Changing a nanobody's interface with ribosomal protein uL24

The target is uL24, a protein of the large ribosomal subunit of Streptococcus equi subsp. zooepidemicus. Its site spans strands and adjoining loops, where charged side chains lie beside small nonpolar ones.

Target sequence: MFVKKGDKVRVIAGKDKGVEAVVLKALPKVNKVIVEGVAIIKKHQKPNSENPQGAIVEKEAPIHASNVQVLDKNGVAGRVGYKFVDGKKVRYNKKSGEVLD

Starting nanobody sequence: QVQLVETGGGLVQPGGSLRLSCTASGFRFKFYEMNWVRQAPGKGLEWLSSINAFGDRALYADSVKGRFTISRDNAKNTLYLQMNSLQPDDTAVYFCAKSLNARGLEGIDYWGQGTQVTVSS

Predicted structure:
Amino acid sequence: MFVKKGDKVRVIAGKDKGVEAVVLKALPKVNKVIVEGVAIIKKHQKPNSENPQGAIVEKEAPIHASNVQVLDKNGVAGRVGYKFVDGKKVRYNKKSGEVLD
Amino acid sequence: QVQLVETGGGLVQPGGSLRLSCTASGFRFKFYEMNWVRQAPGKGLEWLSSINAFGDRALYADSVKGRFTISRDNAKNTLYLQMNSLQPDDTAVYFCAKSLNARGLEGIDYWGQGTQVTVSS
Repeated sequence: MFVKKGDKVRVIAGKDKGVEAVVLKALPKVNKVIVEGVAIIKKHQKPNSENPQGAIVEKEAPIHASNVQVLDKNGVAGRVGYKFVDGKKVRYNKKSGEVLD
Repeated sequence: QVQLVETGGGLVQPGGSLRLSCTASGFRFKFYEMNWVRQAPGKGLEWLSSINAFGDRALYADSVKGRFTISRDNAKNTLYLQMNSLQPDDTAVYFCAKSLNARGLEGIDYWGQGTQVTVSS
């Protein structure tokens, strides 16, 4: 999957379009990501020692990886390509040519 | 609802300095690129500067590079423009503006009301 935890991304579709934030988690098997502040949903939290009656909490829902683009070090959002540098496969921004790894 | 409120405009002599502030509300400020744009009397809009959501990368139009400094305080939901070495042709209404998805004027979805800056002897 072209995006991974810790990447800076821009959301390019949906209600959160334009948000720039960090990927909190990547879900490769379903091609989804969890992005800080994006796709906030309310979730019922079952009772526990800190909230014995349960609670309604807000959490980022997964979004499809196609809804984000990775920002390079210069803030350019673009599609991710792959190339070899010193025998190592690395990601690069196809728009700017900058290495992402 | 999105609100952008500019302050800090006024009358200043040539060579002087001003600091503009823009207080944002109604959206999650820290997640969006922000801009300063001006309109001189009888002229069109001129994009001046932008700063990314993280606050670590700024861009400037050539007309203000070296004289103006954009910054942001995400804890206070506030955008700043430090303007130094002001000249009469810097006289304009200065707007705070929120980016949606692209750089420059075409990428802006919300505008403030503007603050007047007048540079005159």

Numbering runs sequentially along each chain, without an antibody scheme. All structures and effects come from computation rather than experiment. Each mutant of the nanobody is made from and compared with the reference, the best design so far.

Problem: Does Phe54Glu + Leu100Asn + Asn101Met make the nanobody bind better?

Solution: No, it is predicted to bind worse. In the reference, Phe54 in CDR2 rests against target Lys8, Glu20 and Ala21, while Leu100 and Asn101 in CDR3 meet target Lys17. The mutant cannot be placed reliably. Putting an acid near target Glu20 may contribute, but no change is isolated.

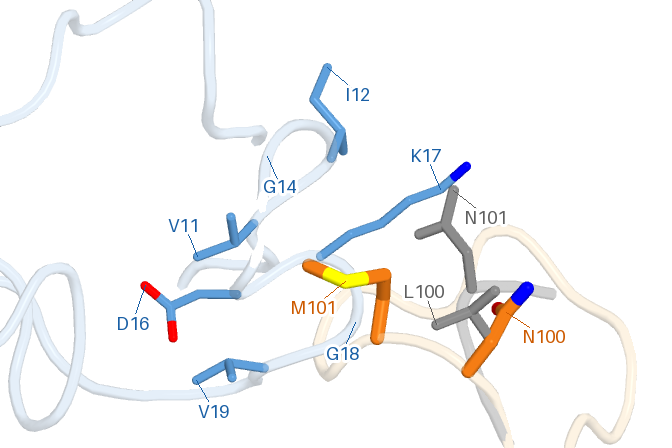
Asn101Met + Leu100Asn overlaid on the reference pose near target Lys17, with old side chains gray, new ones orange and target residues blue. The close-ups each come from a single predicted structure, whose polar contacts are dashed; the discussion ignores those that don't recur across predictions.

Problem: Is binding diminished in the Arg28Leu + Lys30Arg + Glu33Asp mutant?

Solution: Yes, predicted binding is diminished, and the pose is uncertain. In CDR1, Arg28 and Lys30 form salt bridges with target Asp16 and Glu36 respectively, while Glu33 lies near the like-charged target Glu20. Only Arg28Leu removes a charge, making it a plausible but unproven cause.

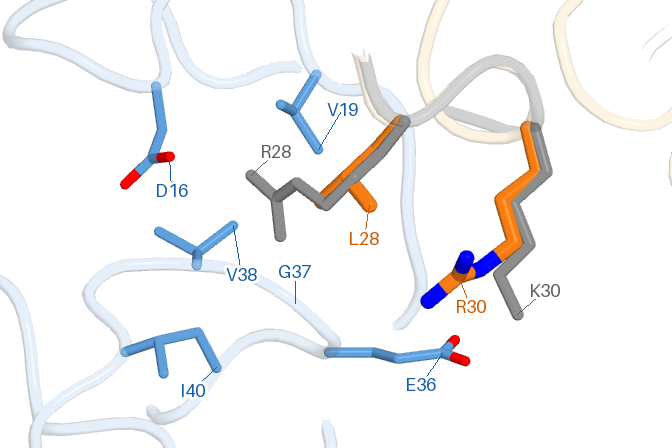
Arg28Leu + Lys30Arg overlaid on the reference pose near target Asp16 and Glu36.

Problem: Is Arg57Val a good or bad idea for binding?

Solution: A bad idea here, as predicted binding drops. Arg57 in CDR2 hydrogen-bonds to the backbone of target Lys73 and touches target Asn74. Valine's side chain cannot make that bond, though without a dependable pose the explanation is tentative.

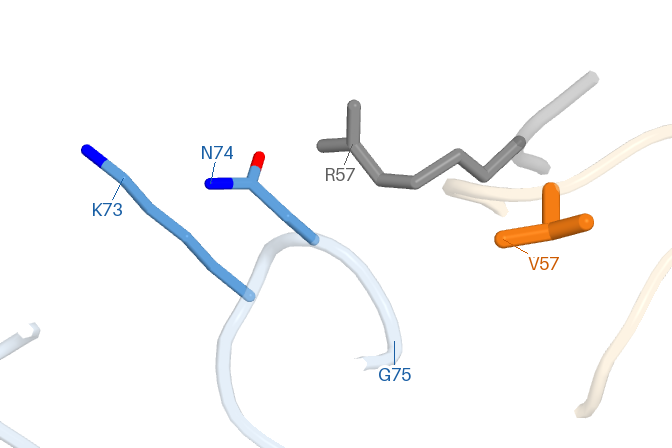
Arg57Val beside target Lys73, Asn74 and Gly75.

Problem: What is Phe54Gln likely to do to binding?

Solution: It is expected to diminish it, and no clear binding arrangement emerges. Flexible, polar glutamine probably cannot replace the ring's broad contact with target Lys8, Glu20 and Ala21.

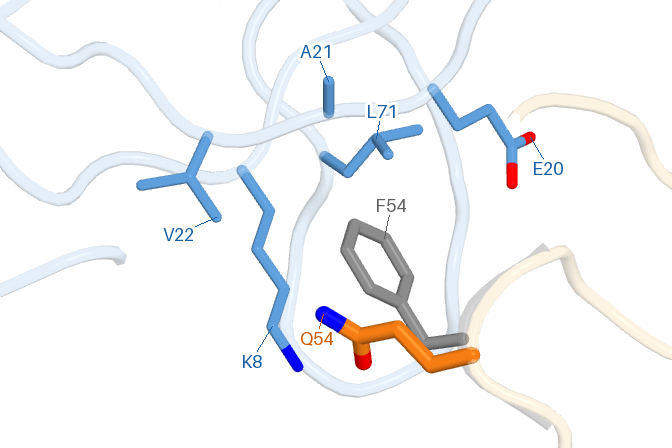
Phe54Gln overlaid on the reference pose near target Lys8, Glu20 and Ala21.

Problem: What does Lys30Arg + Leu100Tyr + Asn101Asp mean for target engagement?

Solution: Stronger engagement is predicted, and this mutant becomes the reference. Arg30 keeps the salt bridge to target Glu36 and adds a hydrogen bond to the backbone of target Glu20. Tyr100 lies against target Lys17 as leucine does, while Asp101 only grazes it. Arginine's additional hydrogen-bond donors may help, but the credit belongs to the set.

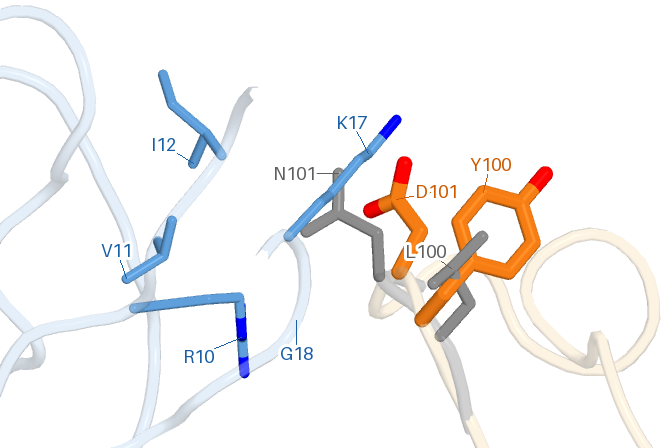
Asn101Asp + Leu100Tyr near target Arg10 and Lys17.

Problem: Does Phe54Glu make the nanobody bind better?

Solution: No, it is predicted to bind far worse, with no trustworthy pose. In this reference the ring covers target Val22 as well as Lys8, Glu20 and Ala21. Glutamate could pair with the lysine, but lost packing and repulsion from target Glu20 probably matter more.

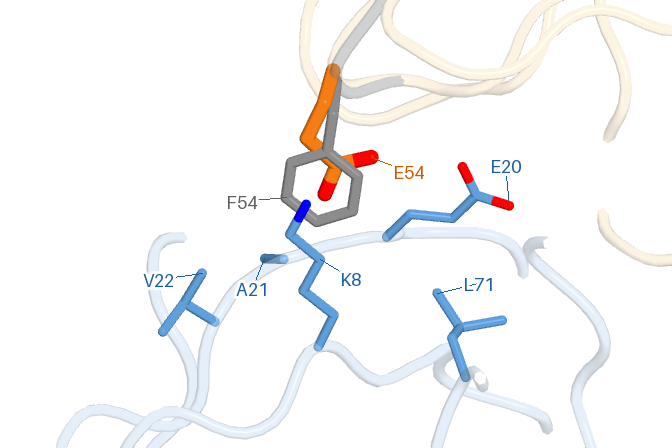
Phe54Glu overlaid on the reference pose near target Lys8, Glu20 and Val22.

Problem: Is binding diminished in the Arg28Ser + Arg30Asn + Asp101Trp mutant?

Solution: Yes, predicted binding is greatly diminished, and placement is unresolved. Short, neutral serine and asparagine cannot preserve the salt bridges to target Asp16 and Glu36. Tryptophan also adds bulk near target Lys17, so several causes are possible.

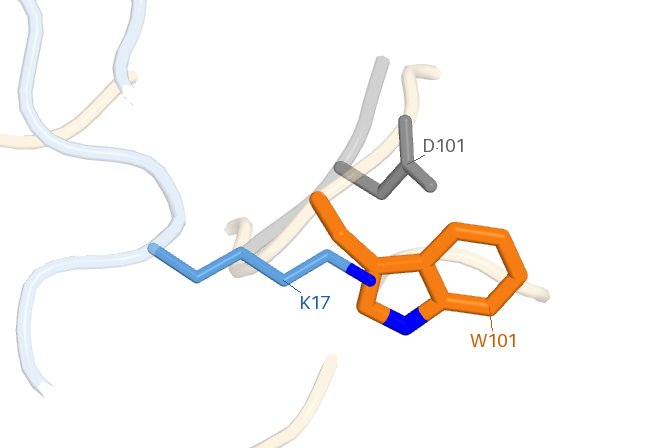
Asp101Trp overlaid on the reference pose near target Lys17.

Problem: Is Arg28Asn + Phe31Tyr + Tyr100Gly a good or bad idea?

Solution: A bad idea, since computed binding drops sharply and no convincing complex emerges. Phe31 in CDR1 nestles against target Val19, Ala21, Glu36 and Gly37, where an added hydroxyl may fit poorly. The other changes remove the charge facing target Asp16 and the ring against target Lys17.

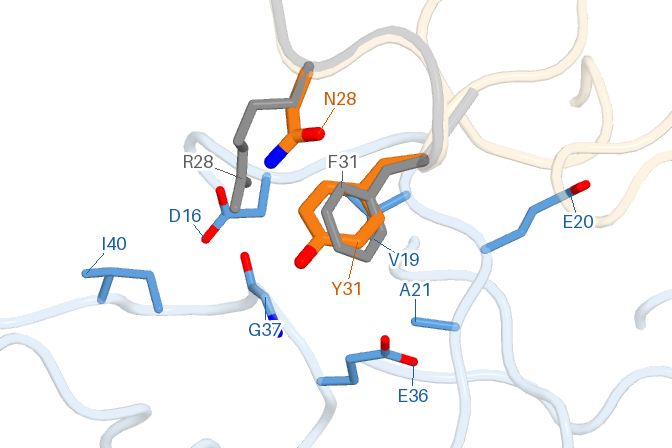
Phe31Tyr + Arg28Asn overlaid on the reference pose near target Asp16, Val19 and Gly37.

Problem: What is Glu33His + Asn52Lys + Tyr100His likely to do to binding?

Solution: It is expected to diminish it greatly, leaving the pose in doubt. Glu33 and Asn52, the latter in CDR2, lie near target Glu20, and Tyr100 meets target Lys17. Removing an acid and adding a base there looks favorable, so the contacts do not readily explain the loss.

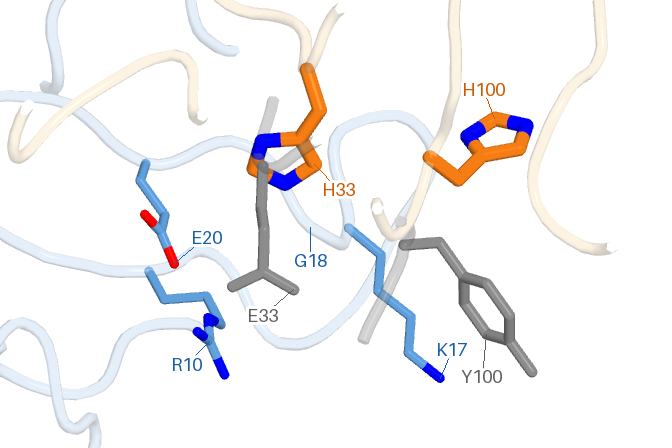
Glu33His + Tyr100His near target Arg10, Lys17 and Glu20.

Problem: What does Phe31Tyr + Phe54Glu + Ala102Gln mean for engagement?

Solution: Much weaker engagement is predicted, without a reliable placement. Both phenylalanines flanking target Ala21 give way to more polar residues, and Ala102 in CDR3, which skims target Arg10, grows larger. Phe54Glu is very damaging alone and could account for the result.

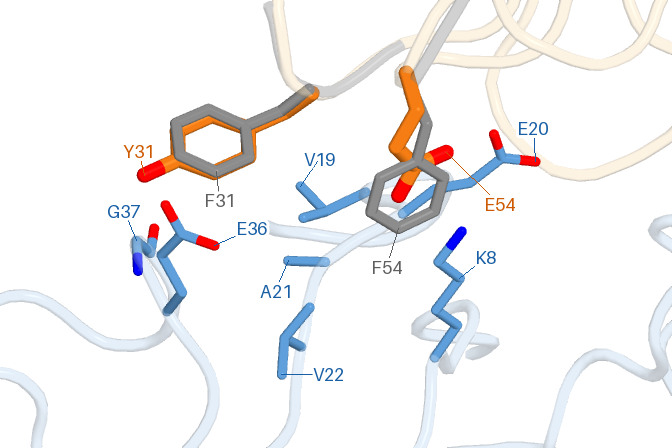
Phe31Tyr + Phe54Glu overlaid on the reference pose near target Val19, Glu20 and Ala21.

Problem: Does Arg28Tyr make the nanobody bind better?

Solution: No, modelled binding is far worse and the arrangement is uncertain. Arg28 pairs with target Asp16 and hydrogen-bonds to the backbone of target Gly37. This single change suggests that a large neutral ring cannot stand in for arginine's charge and reach.

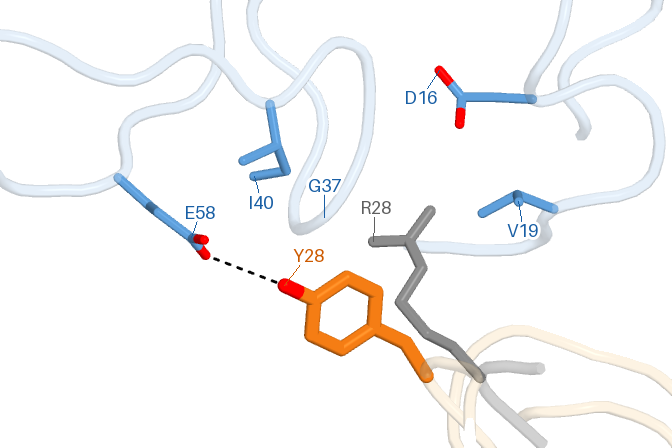
Arg28Tyr near target Asp16 and Gly37.

Problem: Is binding diminished in the Phe31Leu + Ala53Lys + Arg57His mutant?

Solution: Yes, predicted binding is severely diminished, with no settled pose. Leucine replaces the ring against target Val19 and Ala21, and histidine shortens the side chain meeting target Asn74. Ala53 in CDR2 sits close enough for its backbone to hydrogen-bond to target Glu20, so lysine may crowd it.

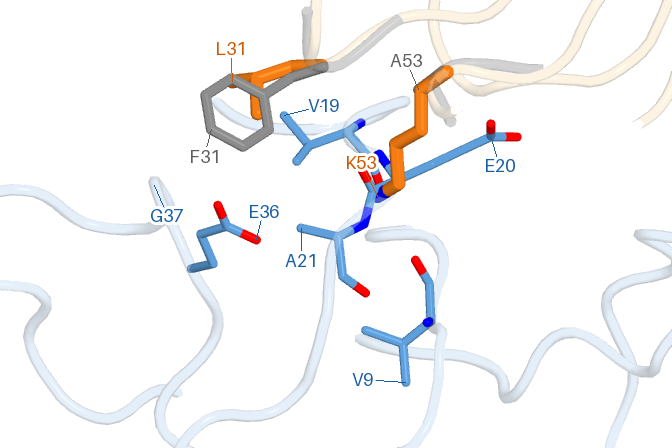
Phe31Leu + Ala53Lys overlaid on the reference pose near target Val19, Glu20 and Ala21.

Problem: Is Arg57Val a good or bad idea on the current reference?

Solution: A good idea, as predicted affinity rises, and the change is kept. Here Arg57 hydrogen-bonds to the backbone of target Asn74, and valine loses that bond while staying against the residue. The same change hurts the starting design, so its effect appears to depend on the surrounding sequence. The contacts do not explain the reversal.

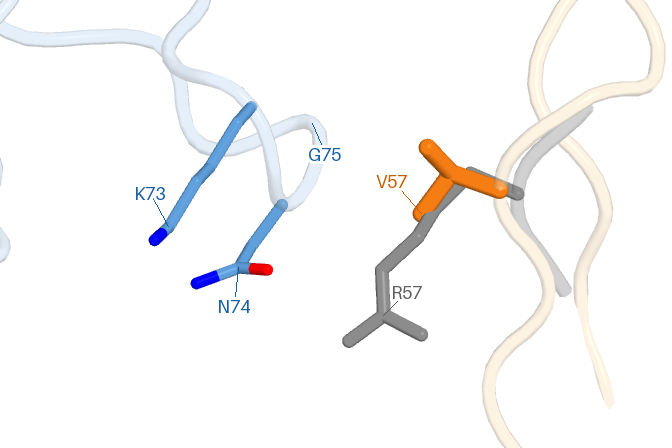
Arg57Val beside target Lys73, Asn74 and Gly75.

Problem: What is Glu33Ile + Ala102Thr + Gly107Ala likely to do to binding?

Solution: It is expected to enhance it, and all three changes carry forward. In the outgoing reference, Glu33 forms a salt bridge with target Arg10 but lies close to target Glu20. Isoleucine gives up the bridge and rests against that glutamate, plausibly relieving repulsion, while the nanobody's Asp101 gains contact with target Arg10. Position 102 still only brushes that arginine, and position 107 in CDR3 makes no lasting contact.

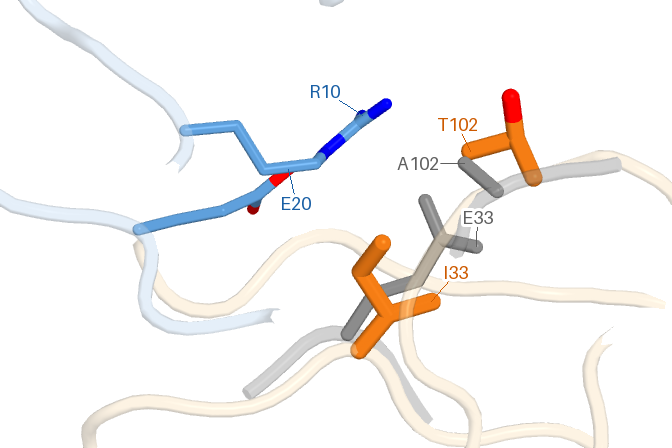
Glu33Ile + Ala102Thr near target Arg10 and Glu20.

Problem: What does Ile33Thr + Ala58Pro + Tyr100His mean for engagement?

Solution: Weaker engagement is predicted. The smaller Thr33 hardly reaches target Glu20, His100 stays against target Lys17, and position 58 in CDR2 has no steady contact before or after. Target Arg10 gains a hydrogen bond from the nanobody's Thr102 and a salt bridge from its Asp101 in place of packing. Reduced contact at 33 or backbone strain from proline may outweigh these gains.

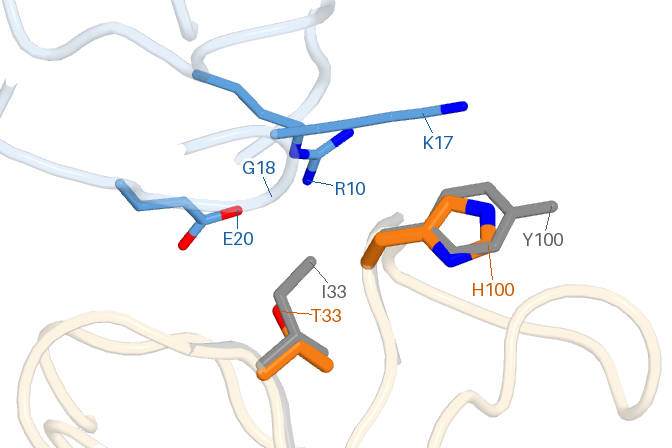
Tyr100His + Ile33Thr near target Arg10, Lys17 and Glu20.

Problem: Does Phe54Asn + Val57Thr + Thr102Tyr make the nanobody bind better?

Solution: No, it is predicted to bind far worse. The ring's broad contact at 54 shrinks to a glancing touch on target Lys8, and Thr57 only skims target Lys73 and Asn74. Tyr102 now leans on target Arg10, which also forms a salt bridge with the nanobody's Asp101, but this apparently cannot repay the packing lost in CDR2.

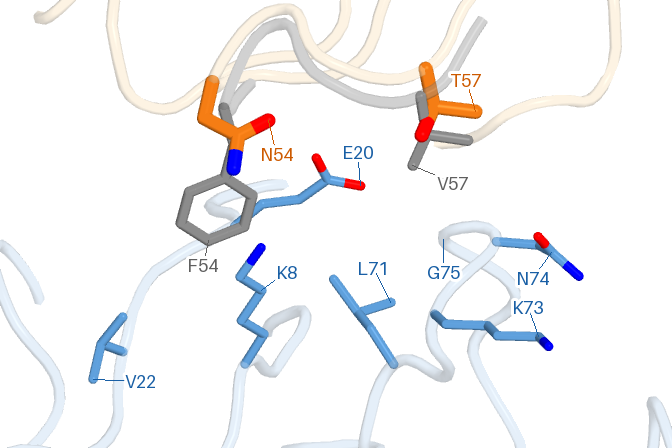
Phe54Asn + Val57Thr near target Lys8, Glu20 and Asn74.

Problem: Is binding diminished in the Asn52Asp + Tyr100Lys + Glu106Arg mutant?

Solution: Yes, computed binding is greatly diminished, and the mutant has no well-defined position. Like charges may be responsible, since Asp52 would lie near target Glu20 and Lys100 near target Lys17. Glu106 in CDR3 has no consistent target contact to lose.

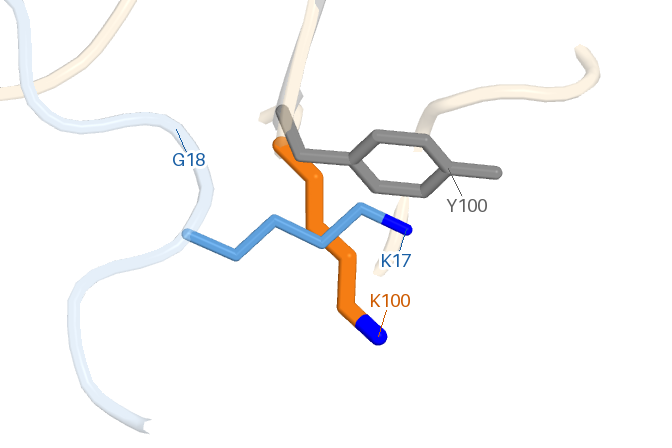
Tyr100Lys overlaid on the reference pose near target Lys17 and Gly18.

Problem: Is Arg30Asn + Phe54Met + Tyr100Ile a good or bad idea?

Solution: A bad idea, as predicted binding drops steeply and the pose is unreliable. Asparagine cannot keep the salt bridge to target Glu36. Methionine and isoleucine are nonpolar but may match the surfaces around target Ala21 and Lys17 less well than flat rings do.

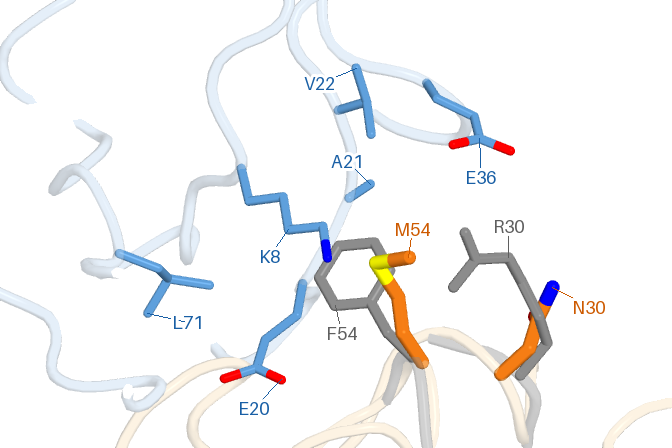
Phe54Met + Arg30Asn overlaid on the reference pose near target Lys8, Ala21 and Glu36.

The best design overall carries Lys30Arg + Glu33Ile + Arg57Val + Leu100Tyr + Asn101Asp + Ala102Thr + Gly107Ala. It is predicted to bind far better than the starting nanobody, and its interface is modelled with confidence.

Final sequence: QVQLVETGGGLVQPGGSLRLSCTASGFRFRFYIMNWVRQAPGKGLEWLSSINAFGDVALYADSVKGRFTISRDNAKNTLYLQMNSLQPDDTAVYFCAKSYDTRGLEAIDYWGQGTQVTVSS

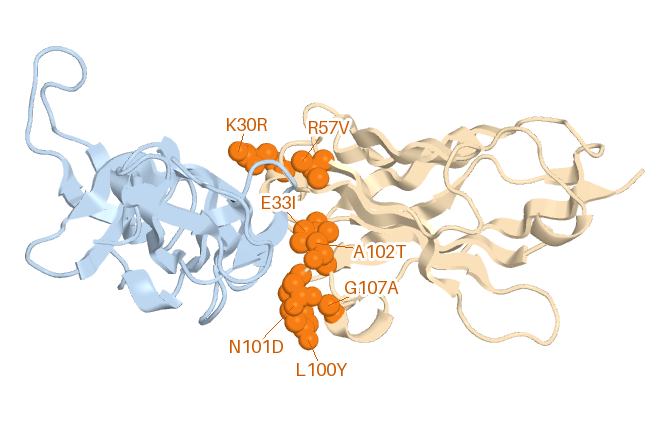
The final complex, with the target pale blue, the nanobody pale orange and side chains that differ from the start as orange spheres.

The predictions favor arginines at nanobody positions 28 and 30, facing target Asp16 and Glu36, and phenylalanines at 31 and 54, covering the target strand from Val19 to Val22. Single changes support Arg28 and Phe54 most directly. The nanobody's Tyr32 against target Gly18 and Val19, and its Asp56 paired with target Lys8, also belong to the modelled interface but are never varied.

More tentatively, the predictions favor a small residue at 53 and a nonpolar one at 33 beside target Glu20, tyrosine at 100 against target Lys17, and aspartate at 101 near target Arg10. Valine at 57 suits target Asn74, but only in the later background. They disfavor polar replacements for Phe54, loss of the positive charges in CDR1 and, probably, like charges beside target Lys17 or Glu20. New polar bonds to target Arg10 do not appear to make up for packing lost elsewhere.